# Fitting a helical minibinder to cofilin

This site on cofilin from *Perkinsus olseni* posed a problem of mixed chemistry: a helix bearing methionine, leucine and valine, bordered by charged and polar groups. A binder had to cover the greasy surface without leaving those groups stripped of water and unpaired.

Cofilin sequence: MTDTGVDASCLAAYNSFKKNRDKRYIIFRANDDDRVVVASEGGRDQTYTDFMAAIADEREPGYGVVDFKPEGSEEEKTLLLLWVPDSCIMKKRMLLVSLKQTMQRYFEGTHRVITARDLSELVPESVSSQLQRC

Starting 71-residue binder: SALTALEAIRRFADFAEERYERRRRRNRRPLSRAELRAFFARAYREFKRMHGGAGAEEFEEAYRDFMEYLA

Computed backbone of the complex, before any changes:
Amino acid sequence: MTDTGVDASCLAAYNSFKKNRDKRYIIFRANDDDRVVVASEGGRDQTYTDFMAAIADEREPGYGVVDFKPEGSEEEKTLLLLWVPDSCIMKKRMLLVSLKQTMQRYFEGTHRVITARDLSELVPESVSSQLQRC
Amino acid sequence: SALTALEAIRRFADFAEERYERRRRRNRRPLSRAELRAFFARAYREFKRMHGGAGAEEFEEAYRDFMEYLA
């Protein structure tokens, strides 16, 4: 079994997310062994703003999958978002960024990774703008 | 002598963090993004030299993603 640094439960959680469509978001973070695991989830009664509050930790980077409806669009898109704040120590930033290709491959059906370095890049307007440049 | 990509990434992260912290302790001014890119480019070249230039394609790809993040 190839060790990717991403716990197998992450892919299982995403497959359930995609199949059951019962969550708004899943947040993934590195644990104490520098492996990415599921850290938290939010139900469909939550909004994108709730996702922002959940993922935006000043000291901990993370990945998020979230169903998001871009401004002016009639349908939701499943985003893969990388939260890597400048306030986080460099090793954690490097570790999380280094897994970008693995996460993109595992999490089929998402757009390419949207990276946010602070809250201004997480706001819906910024995310919508990044999606339009696709 | 062939490190897996994950092992190379983790070892490089430790290597670069140690040097970054040493520089930060001796230098009171934060590095600009351009200076950070130059710092990590040098650290990457030094790391690869120490490990015989070995690198899974995935490790080099991860490094490029990190350099893009720093841009």

All structures and outcomes here came from computation, with nothing measured at the bench. A script chose the substitutions. Residues belong to the binder unless marked as cofilin's or the target's.

## Candidate 1: A13→T, A41→R

A13, on helix 1, grazed cofilin K91 and M94; A41, on helix 2, had no steady target contact. The modeled complex suggested tighter binding, making this the running best. T13 packed against both target residues, plausibly filling spare room, while R41 stayed clear. Neither substitution was tested alone.

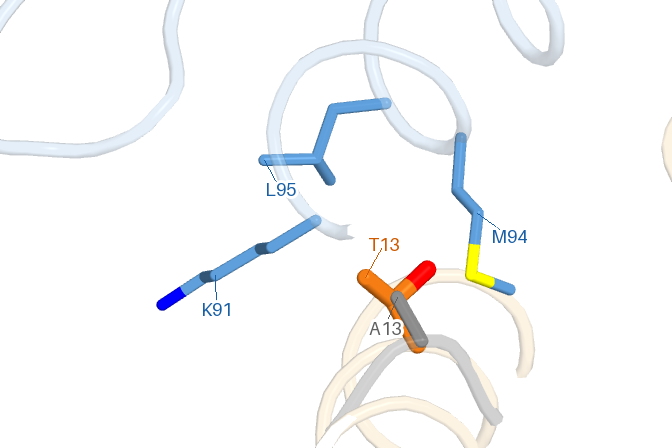
A13→T beside cofilin K91, M94 and L95, with the old side chain gray, the new one orange and target residues blue. Throughout, dashed lines are the polar contacts of just the one model drawn; the description keeps to bonds found in a majority of the models.

## Candidate 2: D14→E, F66→V, A71→D

D14 formed a salt bridge with cofilin K91, helix 3's F66 covered cofilin M90, M94 and V97, and terminal A71 brushed cofilin R117. This candidate was expected to bind far less tightly and was discarded. E14 lost the bridge, D71 remained peripheral, and V66 scarcely reached the target, probably leaving a hollow where the ring had been.

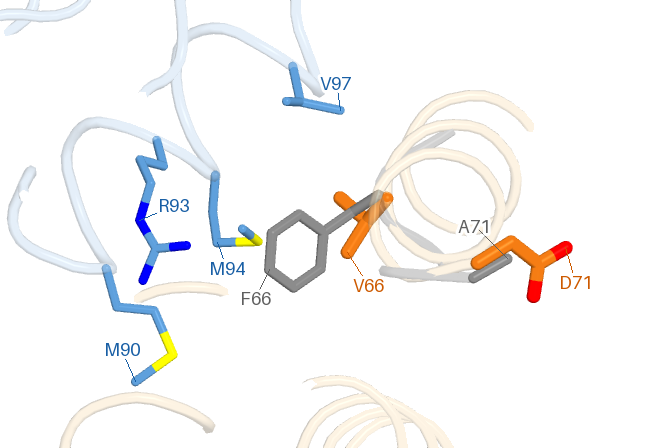
F66→V and A71→D with cofilin M90, R93, M94 and V97.

## Candidate 3: L6→D, R10→G, A62→G

L6 rested on cofilin D3, T4 and G5, R10 hydrogen-bonded to cofilin D34's backbone, and A62 met cofilin S98. Binding was predicted to be far poorer, so the running best stood. No reliable pose emerged. Aspartate near an acidic target residue and glycines within helices were both plausible liabilities.

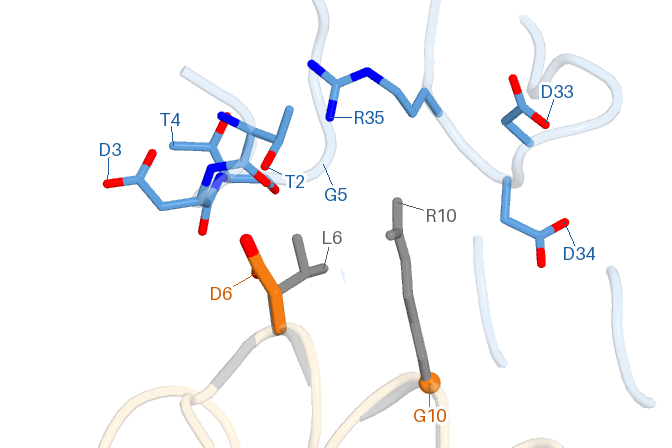
L6→D and R10→G laid onto the earlier pose, near cofilin D3, G5, D34 and R35.

## Candidate 4: L6→I, D14→S, A16→S

Along helix 1, L6 touched cofilin D3 through G5, D14 paired with cofilin K91, and A16 met cofilin M94. The model suggested tighter binding, and all three substitutions were carried forward. I6 kept leucine's partners, S14 lost the bridge, and S16 only grazed the methionine. Y69 gained a hydrogen bond to cofilin R93, but the local contacts did not explain the improvement.

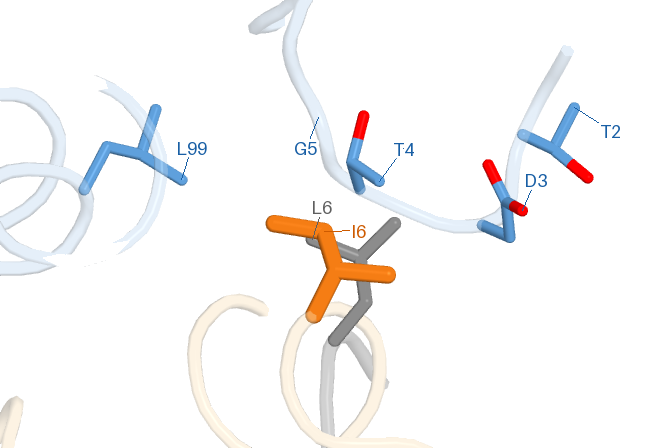
L6→I with cofilin D3, T4, G5 and L99.

## Candidate 5: I6→T, Y69→F

I6 lay against cofilin D3 through G5, while Y69 combined ring packing with hydrogen bonds to cofilin R93 and the backbone of cofilin V84. The candidate was expected to bind far less tightly and was dropped. F69 kept the packing but lost both bonds; T6 bonded to cofilin D3's backbone as other helix 1 contacts disappeared. Either the missing tyrosine hydroxyl or a more polar position 6 could have been responsible.

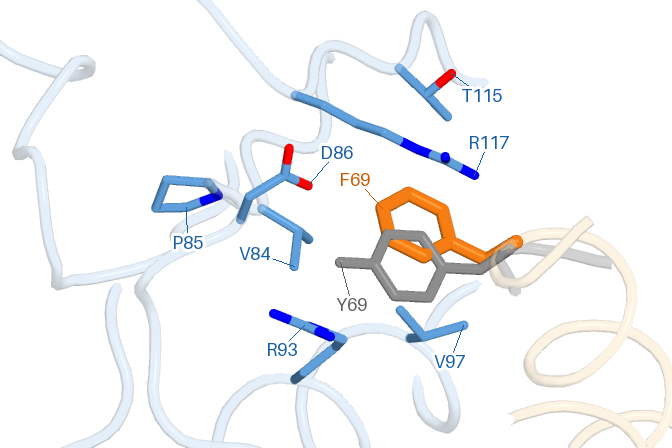
Y69→F with cofilin V84, R93, V97 and R117.

## Candidate 6: E7→N, A62→G

E7 had no steady partner, and A62 sat against cofilin S98. Predicted binding was poorer, leaving the running best unchanged. N7 brushed cofilin T4, G62 scarcely reached the serine, and I6 traded cofilin D3 for cofilin L99, T102 and Y106. These mixed changes offered no clear cause.

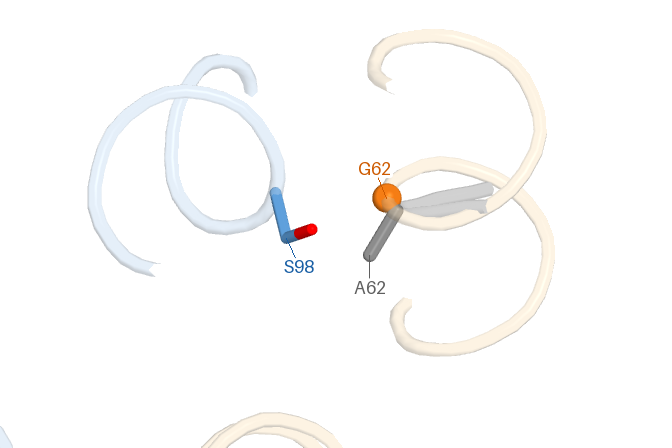
A62→G beside cofilin S98.

## Candidate 7: I9→V, Y20→R, F66→N

I9 contacted cofilin S98, Y20 cofilin M90, and F66 cofilin M90, M94 and V97. Modeling suggested much looser binding, and nothing was kept. The binder could not be placed confidently, but shrinking or polarizing these side chains probably removed nonpolar cover from the target helix.

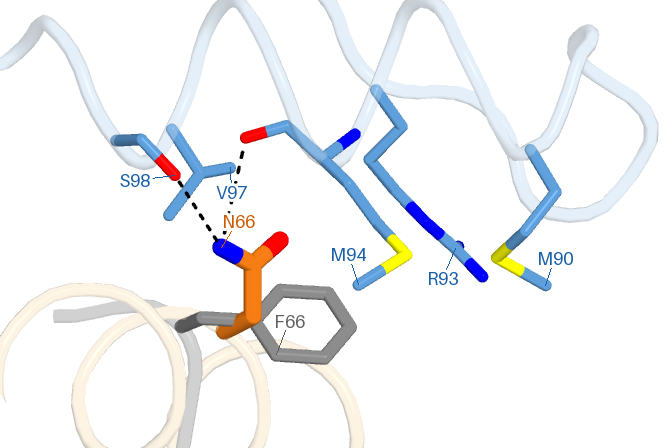
F66→N with cofilin M90, M94, V97 and S98.

## Candidate 8: T13→P, R23→E, A38→V

T13 nestled against cofilin K91 and M94; R23 and A38 lacked steady target contacts. The candidate was expected to bind far less tightly and was set aside. Its pose was uncertain. Proline lacks the backbone hydrogen that helical bonding requires, so it may have disrupted helix 1.

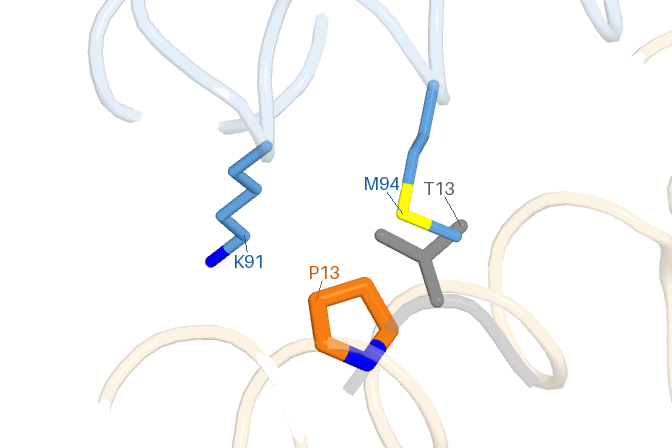
T13→P beside cofilin K91 and M94.

## Candidate 9: L36→E, E61→Q, A62→G

L36 grazed cofilin M90, E61 grazed cofilin Q101 and R105, and A62 rested on cofilin S98. Binding was predicted to be better, giving a new running best. Q61 settled against cofilin Q101, while E36 and G62 made only glancing contacts. I6 gained cofilin L99 and T102, and I9 also reached that leucine. This repacking may have helped, although candidate 6 shared both G62 and a similar I6 shift without benefiting.

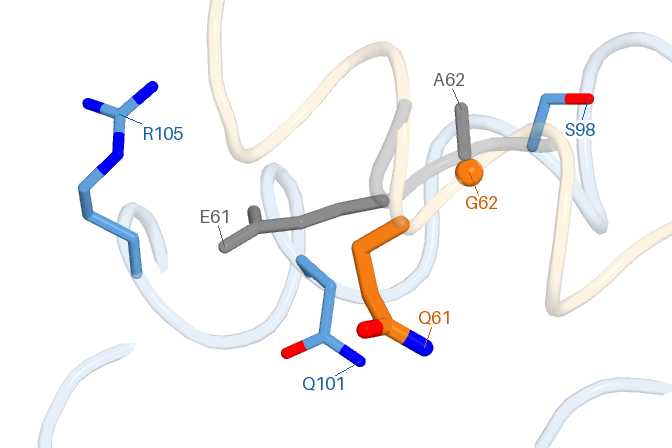
E61→Q and A62→G with cofilin S98, Q101 and R105.

## Candidate 10: Q61→R, R64→L

On helix 3, Q61 touched cofilin Q101, and R64 had no steady partner. The modeled complex suggested looser binding, so both substitutions were dropped. R61 retained the contact and L64 made none, but I6 and I9 left cofilin L99. That lost hydrophobic packing perhaps outweighed R10's new salt bridge with cofilin D3.

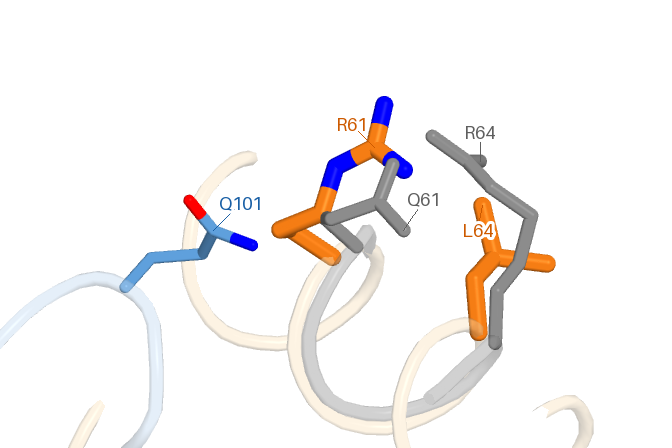
Q61→R and R64→L with cofilin Q101.

## Candidate 11: T4→K, R28→G

The binder's T4 and R28 occupied loops without steady target contacts. The candidate was expected to bind about as tightly, and the running best stayed. Neither new residue engaged cofilin, which probably explained the tolerance.

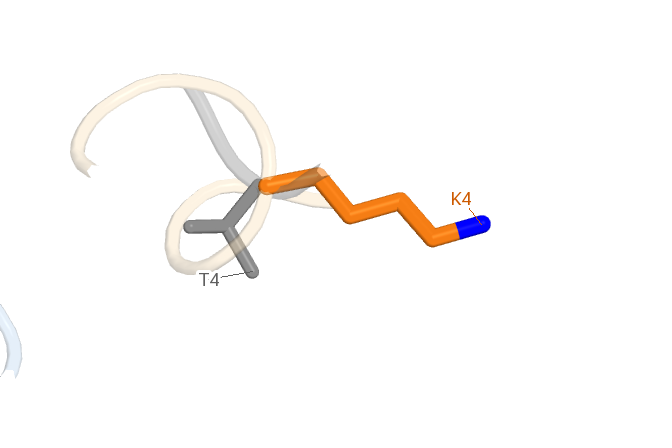
The binder's T4→K, with no target residue close enough to draw.

## Candidate 12: F12→D, E36→S

F12 lightly touched cofilin M94, as E36 did cofilin M90. Predicted binding was far poorer, and the candidate was discarded. No dependable pose was found. F12 may have supported the binder's own helical packing, where a charged aspartate would be costly to bury.

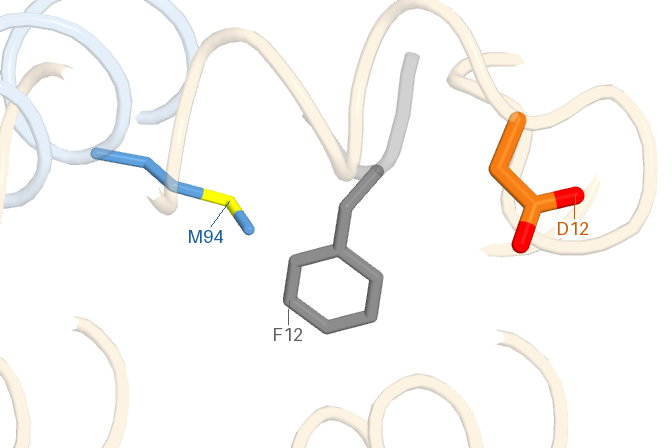
F12→D laid onto the earlier pose, beside cofilin M94.

## Candidate 13: E17→K, D65→P, F66→A

E17 lay against cofilin K91, D65 touched cofilin K100 and hydrogen-bonded to cofilin Q101, and F66 covered cofilin M94 and V97. Modeling suggested much looser binding; the running best stood. Without a trustworthy pose, lysine facing lysine, proline within helix 3 and the missing ring all remained possible causes.

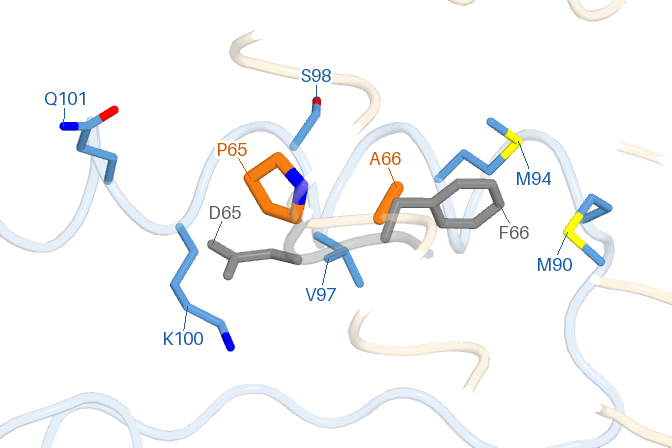
F66→A and D65→P with cofilin M94, V97, K100 and Q101.

## Candidate 14: R10→S, E58→R, F66→N

R10 bonded to the backbone of cofilin D33 and D34, E58 bonded to cofilin T102 and paired with cofilin R105, and F66 covered cofilin M94 and V97. The candidate was expected to bind far less tightly and was dropped. S10 and N66 hydrogen-bonded to cofilin D34 and S98, respectively, but R58 lost contact, plausibly repelled by the target arginine. The new bonds apparently could not compensate.

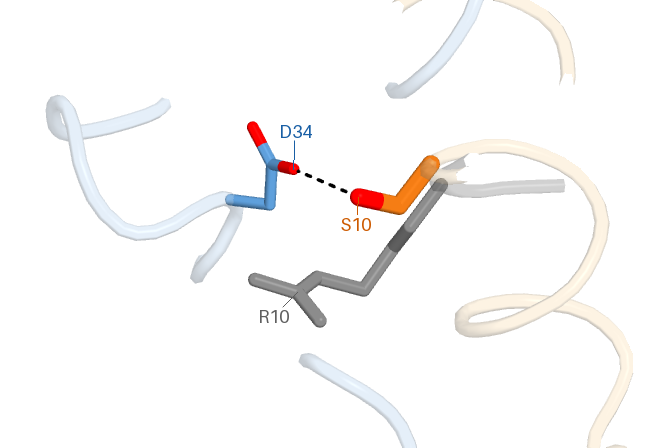
R10→S beside cofilin D34, with the old binder laid onto the new pose.

## Candidate 15: T13→A, N27→E, F40→I

T13 contacted cofilin K91, M94 and L95, loop residue N27 had no steady partner, and F40 met cofilin M94. Binding was predicted to be comparable, so the running best stayed. A13 lost the leucine, E27 remained free, and I40 reached cofilin M90 as well as M94. Either the packing changes offset each other or threonine mattered little here.

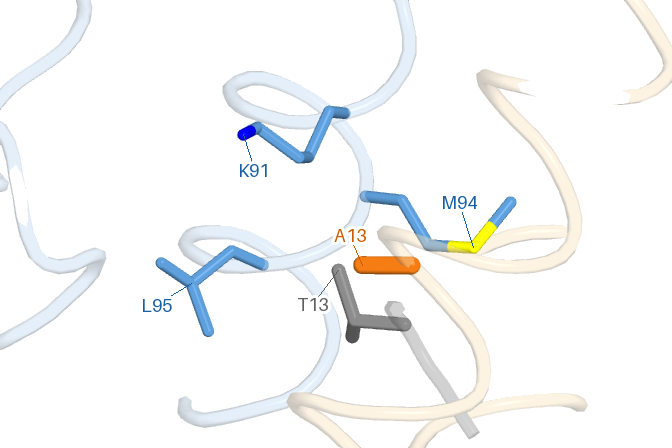
T13→A with cofilin K91, M94 and L95.

## Candidate 16: R10→V, S16→E, R33→H

R10 held the backbone of cofilin D33 and D34, S16 grazed cofilin M94, and R33 formed a salt bridge with cofilin D86. The model suggested much looser binding, and nothing was retained. V10 merely leaned on cofilin D34, E16 brushed cofilin M90, and H33 replaced the bridge with a hydrogen bond. Removing both arginines from acidic surroundings probably contributed.

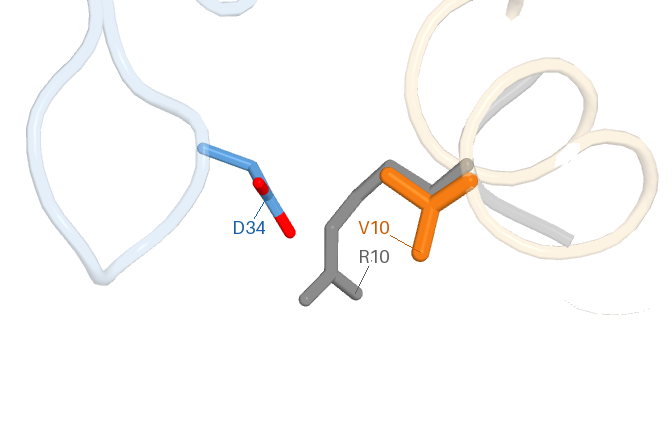
R10→V beside cofilin D34, with the old binder laid onto the new pose.

## Candidate 17: R33→Y, E58→D, Q61→T

R33 paired with cofilin D86, E58 engaged cofilin T102 and R105, and Q61 touched cofilin Q101. The candidate was expected to bind far less tightly and was set aside. Y33 offered a hydrogen bond instead of a charge pair, the shorter D58 kept only its salt bridge, and T61 retained its partner. Weakened polar anchoring may have combined with packing lost along helix 1.

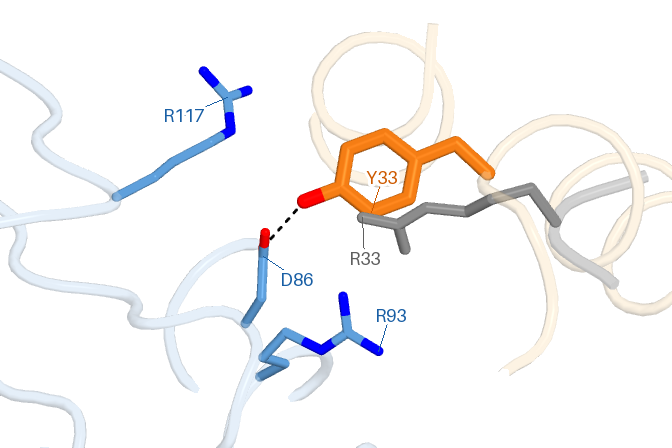
R33→Y with cofilin D86, R93 and R117.

## Candidate 18: I9→R, S14→D, E58→V

I9 lay against cofilin S98 and L99, S14 now hydrogen-bonded to cofilin D34, and E58 engaged cofilin T102 and R105. Predicted binding was poorer, and the running best held. The pose shifted: R9 met cofilin L95, while D14 and V58 had no steady partners. Added charge near the hydrophobic patch and lost polar bonds could both have contributed.

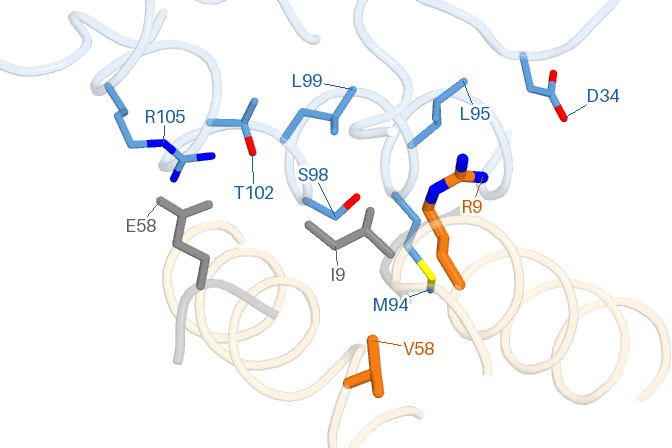
I9→R and E58→V with cofilin L95, S98, L99, T102 and R105.

## What this target wants from a binder

Candidate 9 was the overall best, predicted to bind far better than the start. It carried L6→I, A13→T, D14→S, A16→S, L36→E, A41→R, E61→Q and A62→G.

Its sequence: SALTAIEAIRRFTSFSEERYERRRRRNRRPLSRAEERAFFRRAYREFKRMHGGAGAEEFEQGYRDFMEYLA

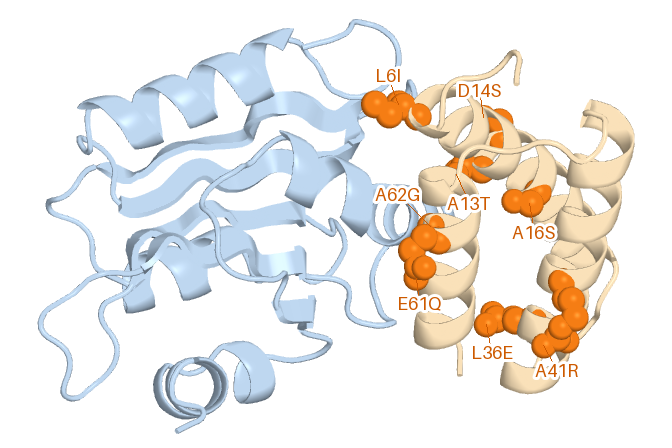
The whole final complex, with cofilin pale blue, the binder pale orange and side chains that differ from the start as orange spheres.

Because substitutions always came in groups, each positional preference remained an inference. The predictions favored hydrophobic cover for the target helix: I6 and I9 against cofilin L99, aromatic F66 over cofilin M94 and V97, and Y20 on cofilin M90. Small threonine or alanine served at position 13, and nonpolar phenylalanine or isoleucine at 40.

Around that center, they favored long, well-matched polar side chains: R10 at the backbone of cofilin D33 and D34, R33 opposite cofilin D86, E58 reaching cofilin T102 and R105, and Y69 bonding to cofilin V84 and R93. Q61 and D65 engaged cofilin Q101.

The predictions disfavored candidates that removed these anchors, put proline into helices, or placed polar or charged groups at positions 6, 9, 12 or 66. A new hydrogen bond or salt bridge did not by itself ensure better predicted binding, particularly when hydrophobic packing was lost elsewhere.